# Nanobody interface design against a bacterial toxin

The target is a bacterial toxin, or possibly one domain of it. The site is mostly helical and mixes hydrophobic side chains with acidic and basic ones.

Target sequence: MPNSYTNSKQAEKDINHITKRSMADFGEVQTDKYLEGLAEALIKISLAPKLGRRFIHGETQQTYLYYRYISHIIYYRERKNDIFIIRILHTKMLPKKHL

Starting nanobody (VHH) sequence: QWQLVESGGGLVQAGGSLRLSCTASGFTGIISVAGWYRQTAGNEREWVAFIGASGSTDYADSVKGRFTISRDNAKNTVYLQMNSLKPEDTAVYYCAAAVRVGGTYTAYWGQGTPVTVSS

In silico complex, binder last:
């Protein structure tokens, strides 16, 4: 059963983008709060991967999981010893274009 | 090295109550997210409840209104109050908690405490 998570390179870039945009729009205090909650959400789904809903990528036929955190959706898949965080995308973004 | 120790499991009649405890031994920091899971033989471990650092809670639909998760940070302990127990609540109950060390979160599991609800 997975009990940790690993960010993809693109998921790390997604987090950096979220941070930069939130700093510009809301400042440091609100950004820190948002990022702390995001980190807690990542841990929550690493401990309970089935909390996410299933998503099948039309092109690859791969099954992914997704979990909403406020304005973003965390896309991930289960692996033997962890969950792999594929992307963290704004709720307005289409998953098939960015996965 | 710190560890999570569950207690409070046992045999109870349907309609009864149990209070599970999960204590972090040897830890002096702050538990971030903690939760309870349960597992029956031959099945996947099922999420039951979570509590965040701010005290926010969330529950699986099957236990809402019957179970309450809480925490006491001074004692490094997380509780699960289980009321109106049903035979389908029979399982081994596991505690999980995450701690922040530096900028990294690490999650830990307890050993499990068995709960049997007889009809």
């Amino acid at each position: 059963m997975p009990n940790s998570y690993t960010n993809s390179k693109q998921a790390e870039k997604d987090i950096n983008h979220i941070t930069k945009r939130s700093m510009a729009d809301f400042g440091e205090v609100q950004t820190d709060k948002y990022l702390e909650g995001l980190a807690e959400a990542l841990i929550k789904i690493s401990l309970a991967p089935k909390l996410g809903r299933r998503f099948i990528h039309g092109e690859t036929q791969q099954t992914y999981l997704y979990y909403r955190y406020i304005s973003h959706i965390i896309y991930y898949r289960e692996r033997k010893n962890d969950i792999f965080i594929i992307r963290i995308l704004h709720t307005k973004m289409l998953p098939k274009k960015h996965l | 090295q710190w560890q999570l120790v569950e207690s409070g499991g046992g045999l109870v009649q349907a309609g009864g109550s149990l209070r599970l405890s999960c204590t972090a031994s040897g830890f002096t920091g702050i538990i971030s997210v903690a939760g309870w899971y349960r597992q029956t033989a031959g099945n996947e471990r099922e999420w039951v409840a979570f509590i965040g650092a701010s005290g926010s809670t969330d529950y699986a639909d099957s236990v809402k209104g019957r179970f309450t998760i809480s925490r006491d940070n001074a004692k490094n302990t997380v509780y699960l109050q289980m009321n109106s127990l049903k035979p389908e609540d029979t399982a081994v109950y596991y505690c999980a908690a995450a701690v922040r060390v530096g900028g990294t979160y690490t999650a830990y599991w307890g050993q499990g405490t068995p709960v049997t609800v007889s009809s």

All structures and binding effects described here are computed predictions, not measurements. Numbering is sequential along each chain and follows no antibody scheme.

In the starting model, binder Y37, A96 and W109 surround target L47, while binder A98 and Y105 meet target I43. Binder F50 and D58 contact target K44, and binder V33 rests against target E40. Each variant is made from, and compared with, the best design so far, called the baseline.

1. For the A96Y and Y105R variant, predicted binding is worse. In the baseline's CDR3, A96 lies against target L47 and Y105 against target A39 and I43, but the variant cannot be placed reliably on the target. Added bulk or charge may suit this hydrophobic patch poorly, though the two effects cannot be separated. The starting design remains the baseline.

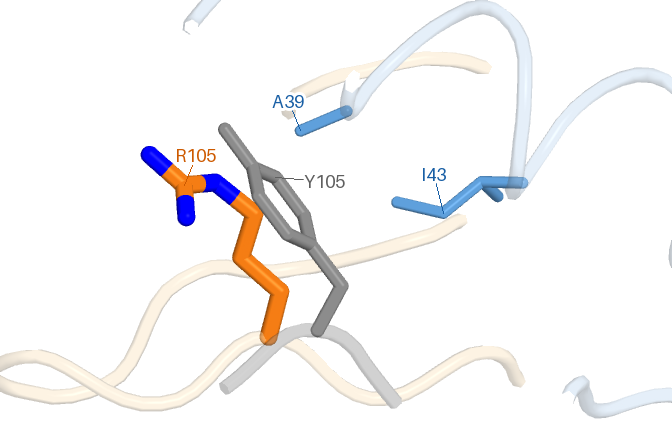
Y105R near target A39 and I43, with the variant laid onto the earlier design's pose, the old side chain gray, the new one orange and target residues blue. The close-ups each come from a single predicted structure, whose polar contacts are dashed; the discussion ignores those that don't recur across predictions.

2. With T104R and Y105L, modelled binding comes out stronger. In CDR3, T104 has no steady partner, whereas R104 hydrogen-bonds to the backbone of target Y5. L105 keeps the tyrosine's contacts with target A39 and I43. The backbone of binder A107 gains a hydrogen bond to target N3, while binder A98 loses touch with target I43. Either replacement could be responsible, and both are carried forward.

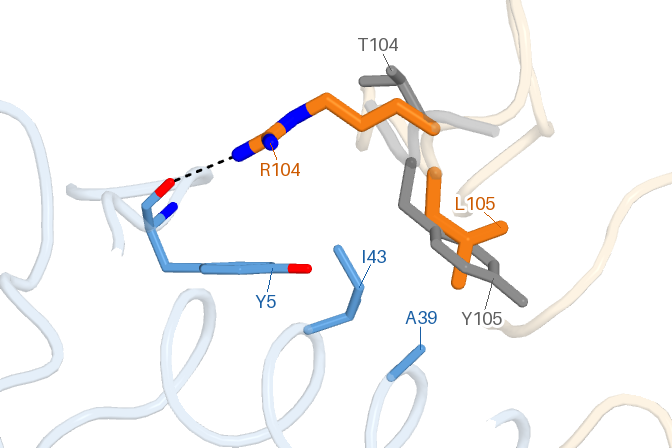
Y105L and T104R with target Y5, A39 and I43.

3. F50D greatly improves predicted binding. The CDR2 phenylalanine only leans on target K44, while aspartate keeps that contact and adds a salt bridge. Binder S32 also gains hydrogen bonds to target E36 and E40, and binder A98 regains target I43. Pairing the lysine's charge probably helps seat the neighbouring loops. D50 joins the baseline.

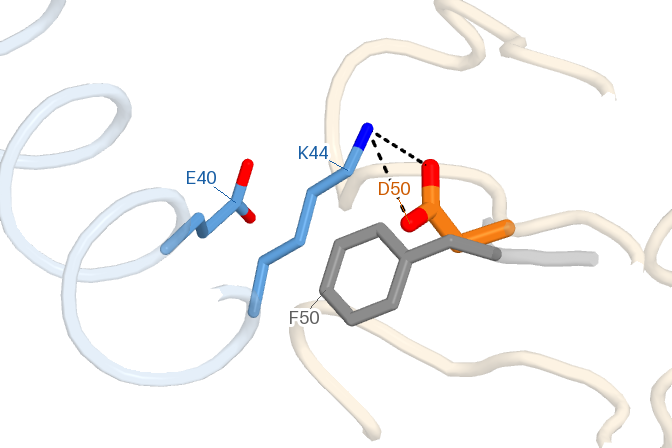
F50D with target E40 and K44.

4. A98V seems to diminish computed affinity sharply. A98 in CDR3 sits against target I43, and with valine no dependable binding arrangement emerges. The space probably fits a methyl group but not a branched side chain. Alanine stays.

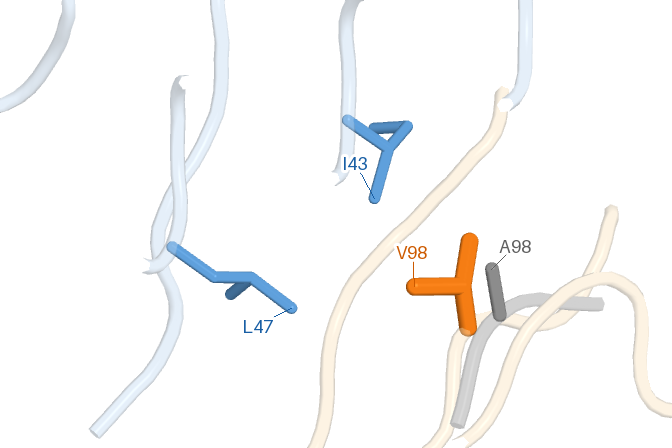
A98V with target I43 and L47.

5. Should D58I be made, recognition of the target is expected to deteriorate severely. D58 in CDR2 forms a salt bridge with target K44, which isoleucine cannot supply. The variant has no trustworthy placement, so the lost charge pairing is only a likely cause. D58 is kept.

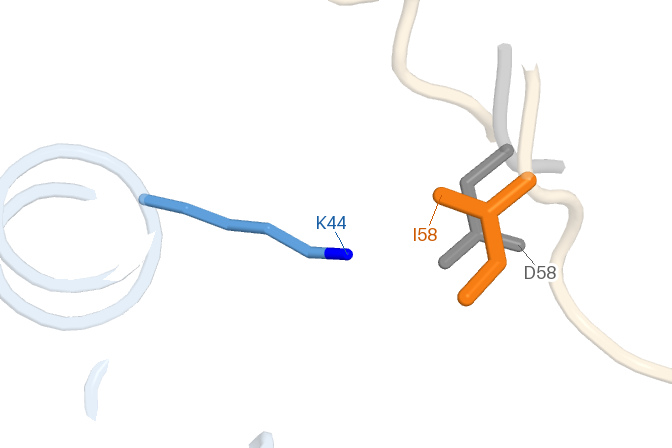
D58I with target K44.

6. The effect of D58E is to leave modelled target engagement comparable to the baseline. Glutamate preserves the salt bridge to target K44, although binder W47 loses its contact with that lysine. Charge appears to matter more here than side-chain length. The replacement is not adopted.

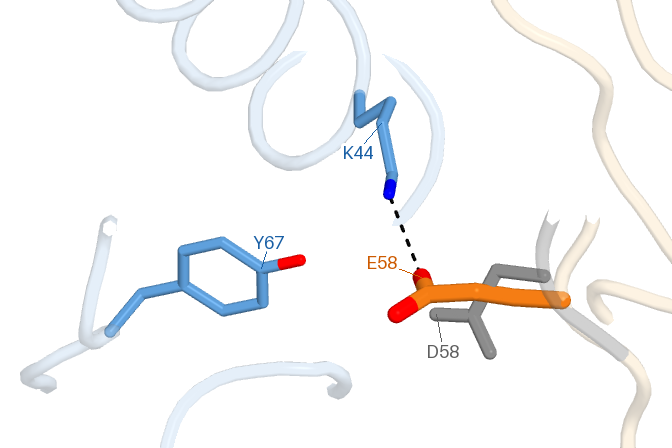
D58E with target K44 and Y67.

7. For the A107H variant, the interface is predicted to bind far worse. A107 in CDR3 nestles against target I43 and L47, and its backbone hydrogen-bonds to target N3. Histidine retains L47, lies against N3 and bonds to its backbone, but loses I43. A larger, polar ring seems a poor substitute for alanine's close hydrophobic fit. A107 remains.

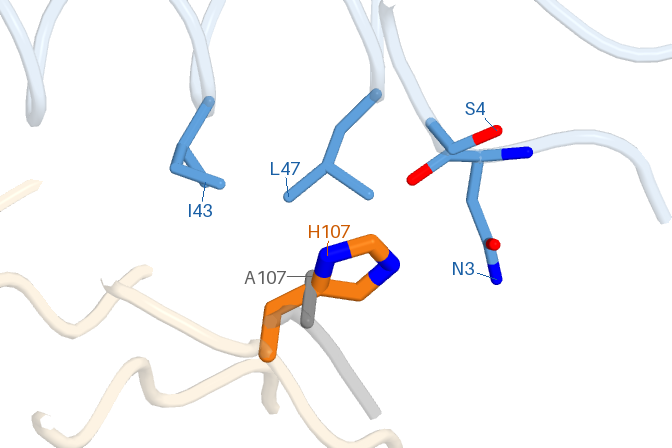
A107H with target N3, S4, I43 and L47.

8. With V33K and A96V, computed binding comes out much weaker. V33 in CDR1 contacts target E40 and I43, whereas lysine forms a salt bridge with E40 and gives up I43. V96 only grazes target L47, which alanine meets closely. Binder A98 and A107 also lose target I43, and A107 loses its hydrogen bond to target N3. The new charge pair apparently cannot offset the disturbed packing, whichever replacement causes it. Neither is kept.

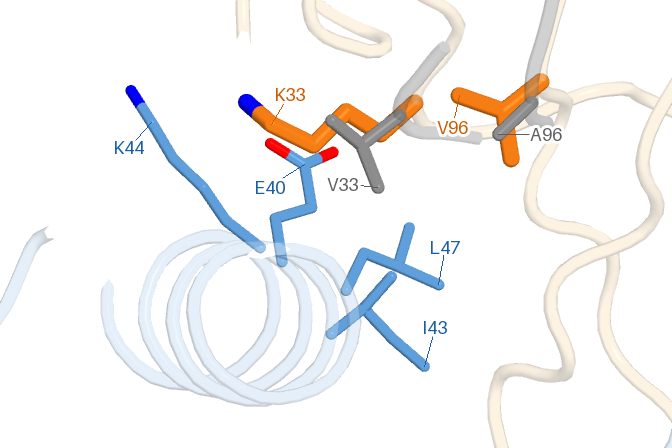
V33K and A96V with target E40, I43, K44 and L47.

9. D58Q together with L105K greatly weakens predicted binding. Q58 offers target K44 a hydrogen bond in place of a salt bridge. K105 pairs with target E36 and still touches I43, but lacks leucine's contacts with A39 and E40. Packing of binder R104 against target Y5, and of binder A107 against target I43, also disappears. Both the lost acid and the reduced hydrophobic cover may contribute. The baseline stands.

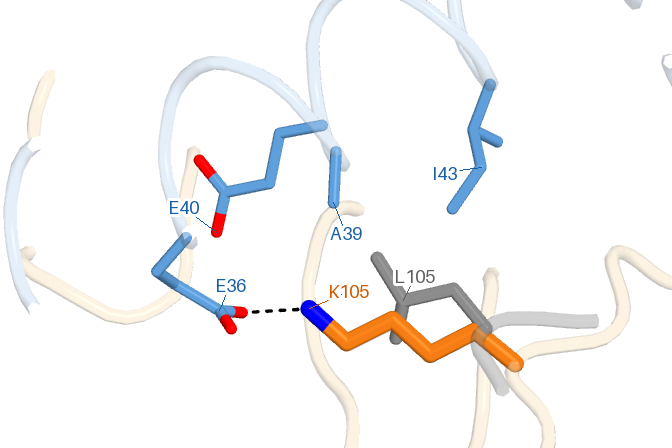
L105K with target E36, A39, E40 and I43.

10. G52K seems to leave modelled affinity intact. Glycine in CDR2 hardly reaches target E40, while lysine lies against it without forming a salt bridge. An opposite charge nearby is apparently not enough to help. G52 is retained.

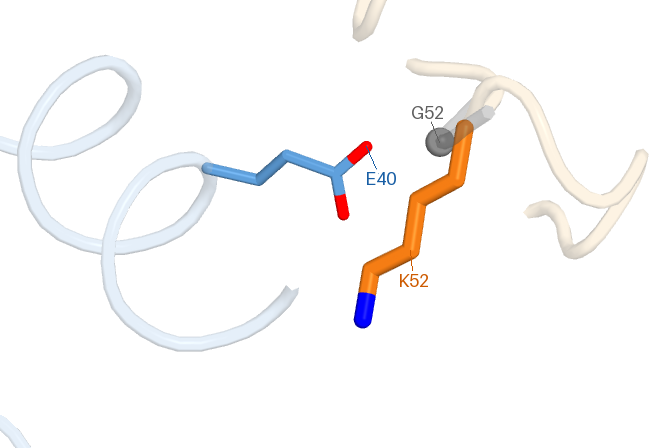
G52K with target E40.

11. Should R104L and L105W be made, recognition is predicted to deteriorate markedly. L104 loses arginine's hydrogen bond and packing with target Y5, and W105 keeps target I43 but not A39 or E40. Binder S32 loses target E36, and binder A107 loses target I43 and its bond to N3. The bulky indole may shift CDR3, but neither replacement is isolated here. Both are dropped.

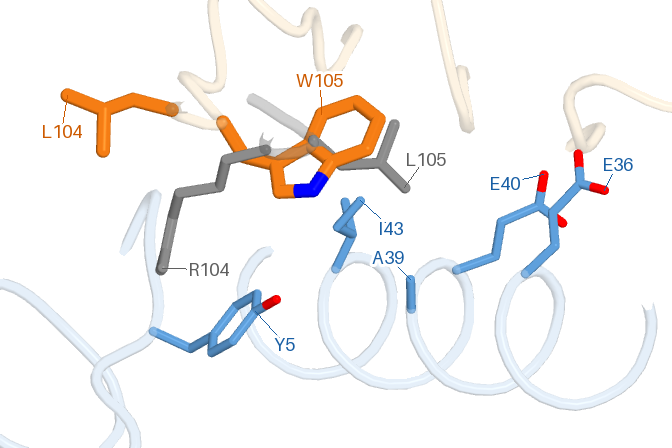
L105W and R104L with target Y5, E36, A39, E40 and I43.

12. The combined effect of S32W and R104E is a large reduction in computed target engagement. In CDR1, tryptophan trades serine's hydrogen bonds to target E36 and E40 for simple contact with E36. E104 does not hold target Y5. Binder R100 loses its salt bridge to target E36, binder L105 its contact with target E40, and binder A107 its bond to target N3. The thinner polar network plausibly explains the decline, and neither replacement is kept.

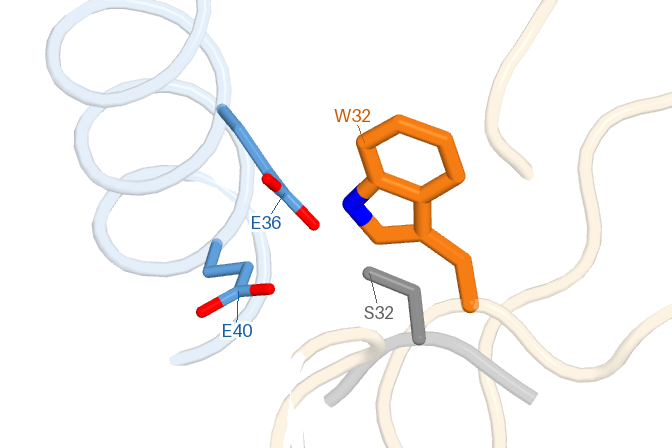
S32W with target E36 and E40.

13. For the D50Y variant, predicted binding is far worse. Aspartate's salt bridge to target K44 is no longer possible, and the model finds no convincing arrangement of the complex. Like the earlier phenylalanine, an uncharged ring appears to serve this lysine less well than an acid does. D50 stays.

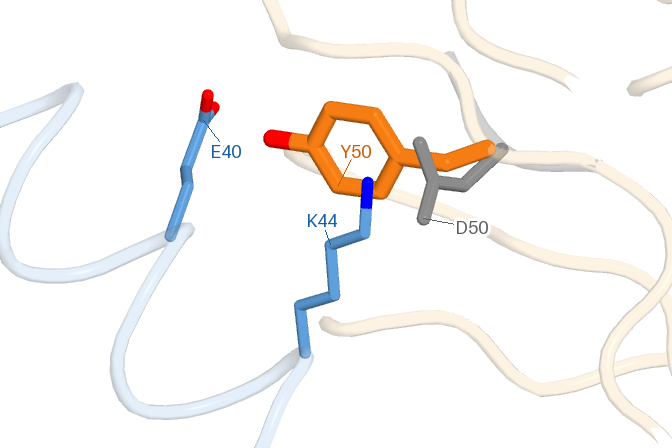
D50Y near target E40 and K44, with the variant laid onto the earlier design's pose.

14. With G52T, modelled binding comes out stronger than for the baseline. Threonine settles against target E40, which glycine only brushes. The backbone of binder V33 gains a hydrogen bond to E40, and binder W47 gains contact with target A48. Since lysine also reaches E40 without benefit, threonine's compact shape may be what improves the surrounding fit. T52 joins the baseline.

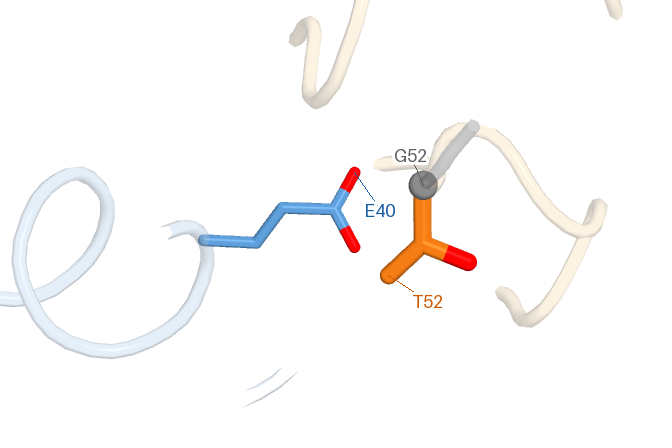
G52T with target E40.

15. T106V has essentially no effect on predicted binding. T106 in CDR3 has no persistent target contact, and the similarly sized valine merely skims target I43. The position seems peripheral, and threonine is retained.

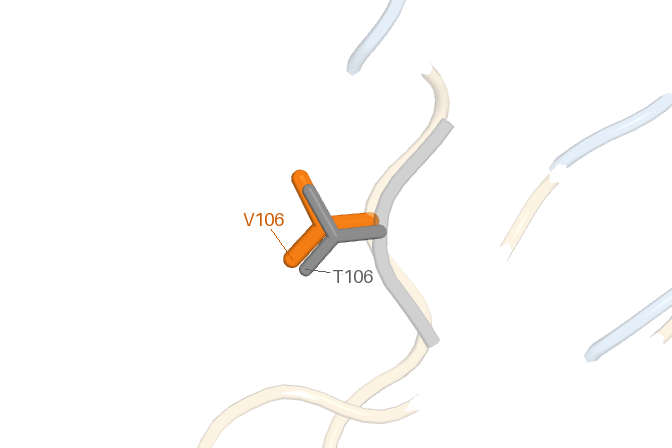
T106V, with no target residue close enough to be drawn.

16. L105I seems to diminish computed affinity substantially. Leucine spans target A39, E40 and I43, whereas isoleucine reaches only I43, and binder A107 loses its own contact with that residue. The isomers are similarly hydrophobic, so the likely problem is branching next to the backbone. L105 stays.

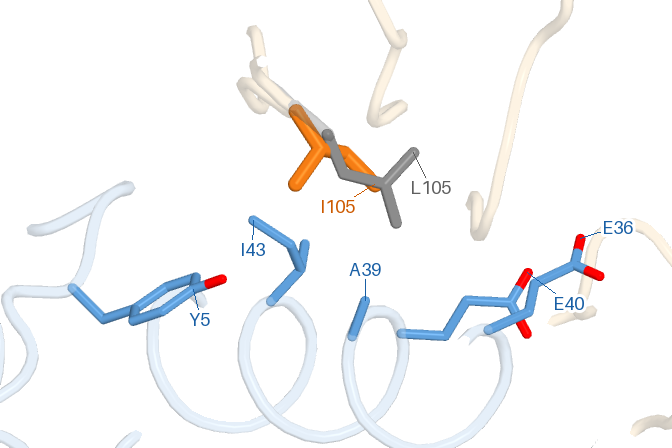
L105I with target Y5, E36, A39, E40 and I43.

17. Should R104E be made alone, recognition is expected to continue about unaltered. Glutamate loses the hydrogen bond to the backbone of target Y5 and finds no steady partner, so that bond appears dispensable. This points toward Y105L in variant 2 and S32W in variant 12 as the more influential replacements, although those baselines differ from this one. R104 is retained.

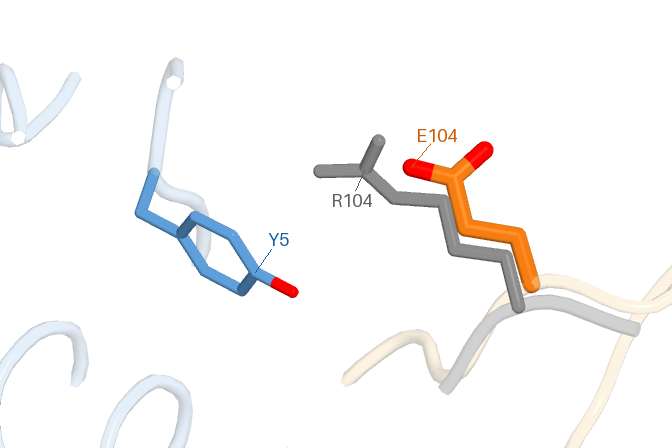
R104E with target Y5.

The best design overall is variant 14, which carries F50D, G52T, T104R and Y105L. It is predicted to bind far better than the starting nanobody, and its interface is modelled with confidence.

Final sequence: QWQLVESGGGLVQAGGSLRLSCTASGFTGIISVAGWYRQTAGNEREWVADITASGSTDYADSVKGRFTISRDNAKNTVYLQMNSLKPEDTAVYYCAAAVRVGGRLTAYWGQGTPVTVSS

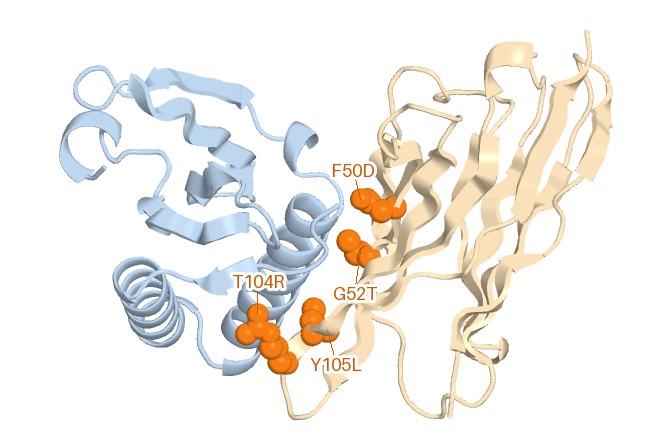
The whole final complex, with the target pale blue, the binder pale orange and the side chains that differ from the start as orange spheres.

The predictions favor a binder that meets target K44 with acids: aspartate at position 50, and aspartate or glutamate at 58. Around target E36 and E40, they favor binder S32 and a compact T52, supported by the R100 salt bridge and backbone hydrogen bonds from V33 and A53. Over target A39, I43 and L47, they favor close hydrophobic packing from binder L105, V33 and alanines at 96, 98 and 107. The binder's framework Y37 and W109 add cover on target L47, its W47 reaches target A48 and L51, and its E44 pairs with target K50. Binder positions 104 and 106 appear more tolerant.

The predictions disfavor aromatic rings at binder position 50, loss of the acid at 58, larger side chains at 98 or 107, and isoleucine at 105. Bulk at 32 or 96, lysine at 33, and tryptophan or positive charge at 105 also look risky, though they are seen only in paired replacements.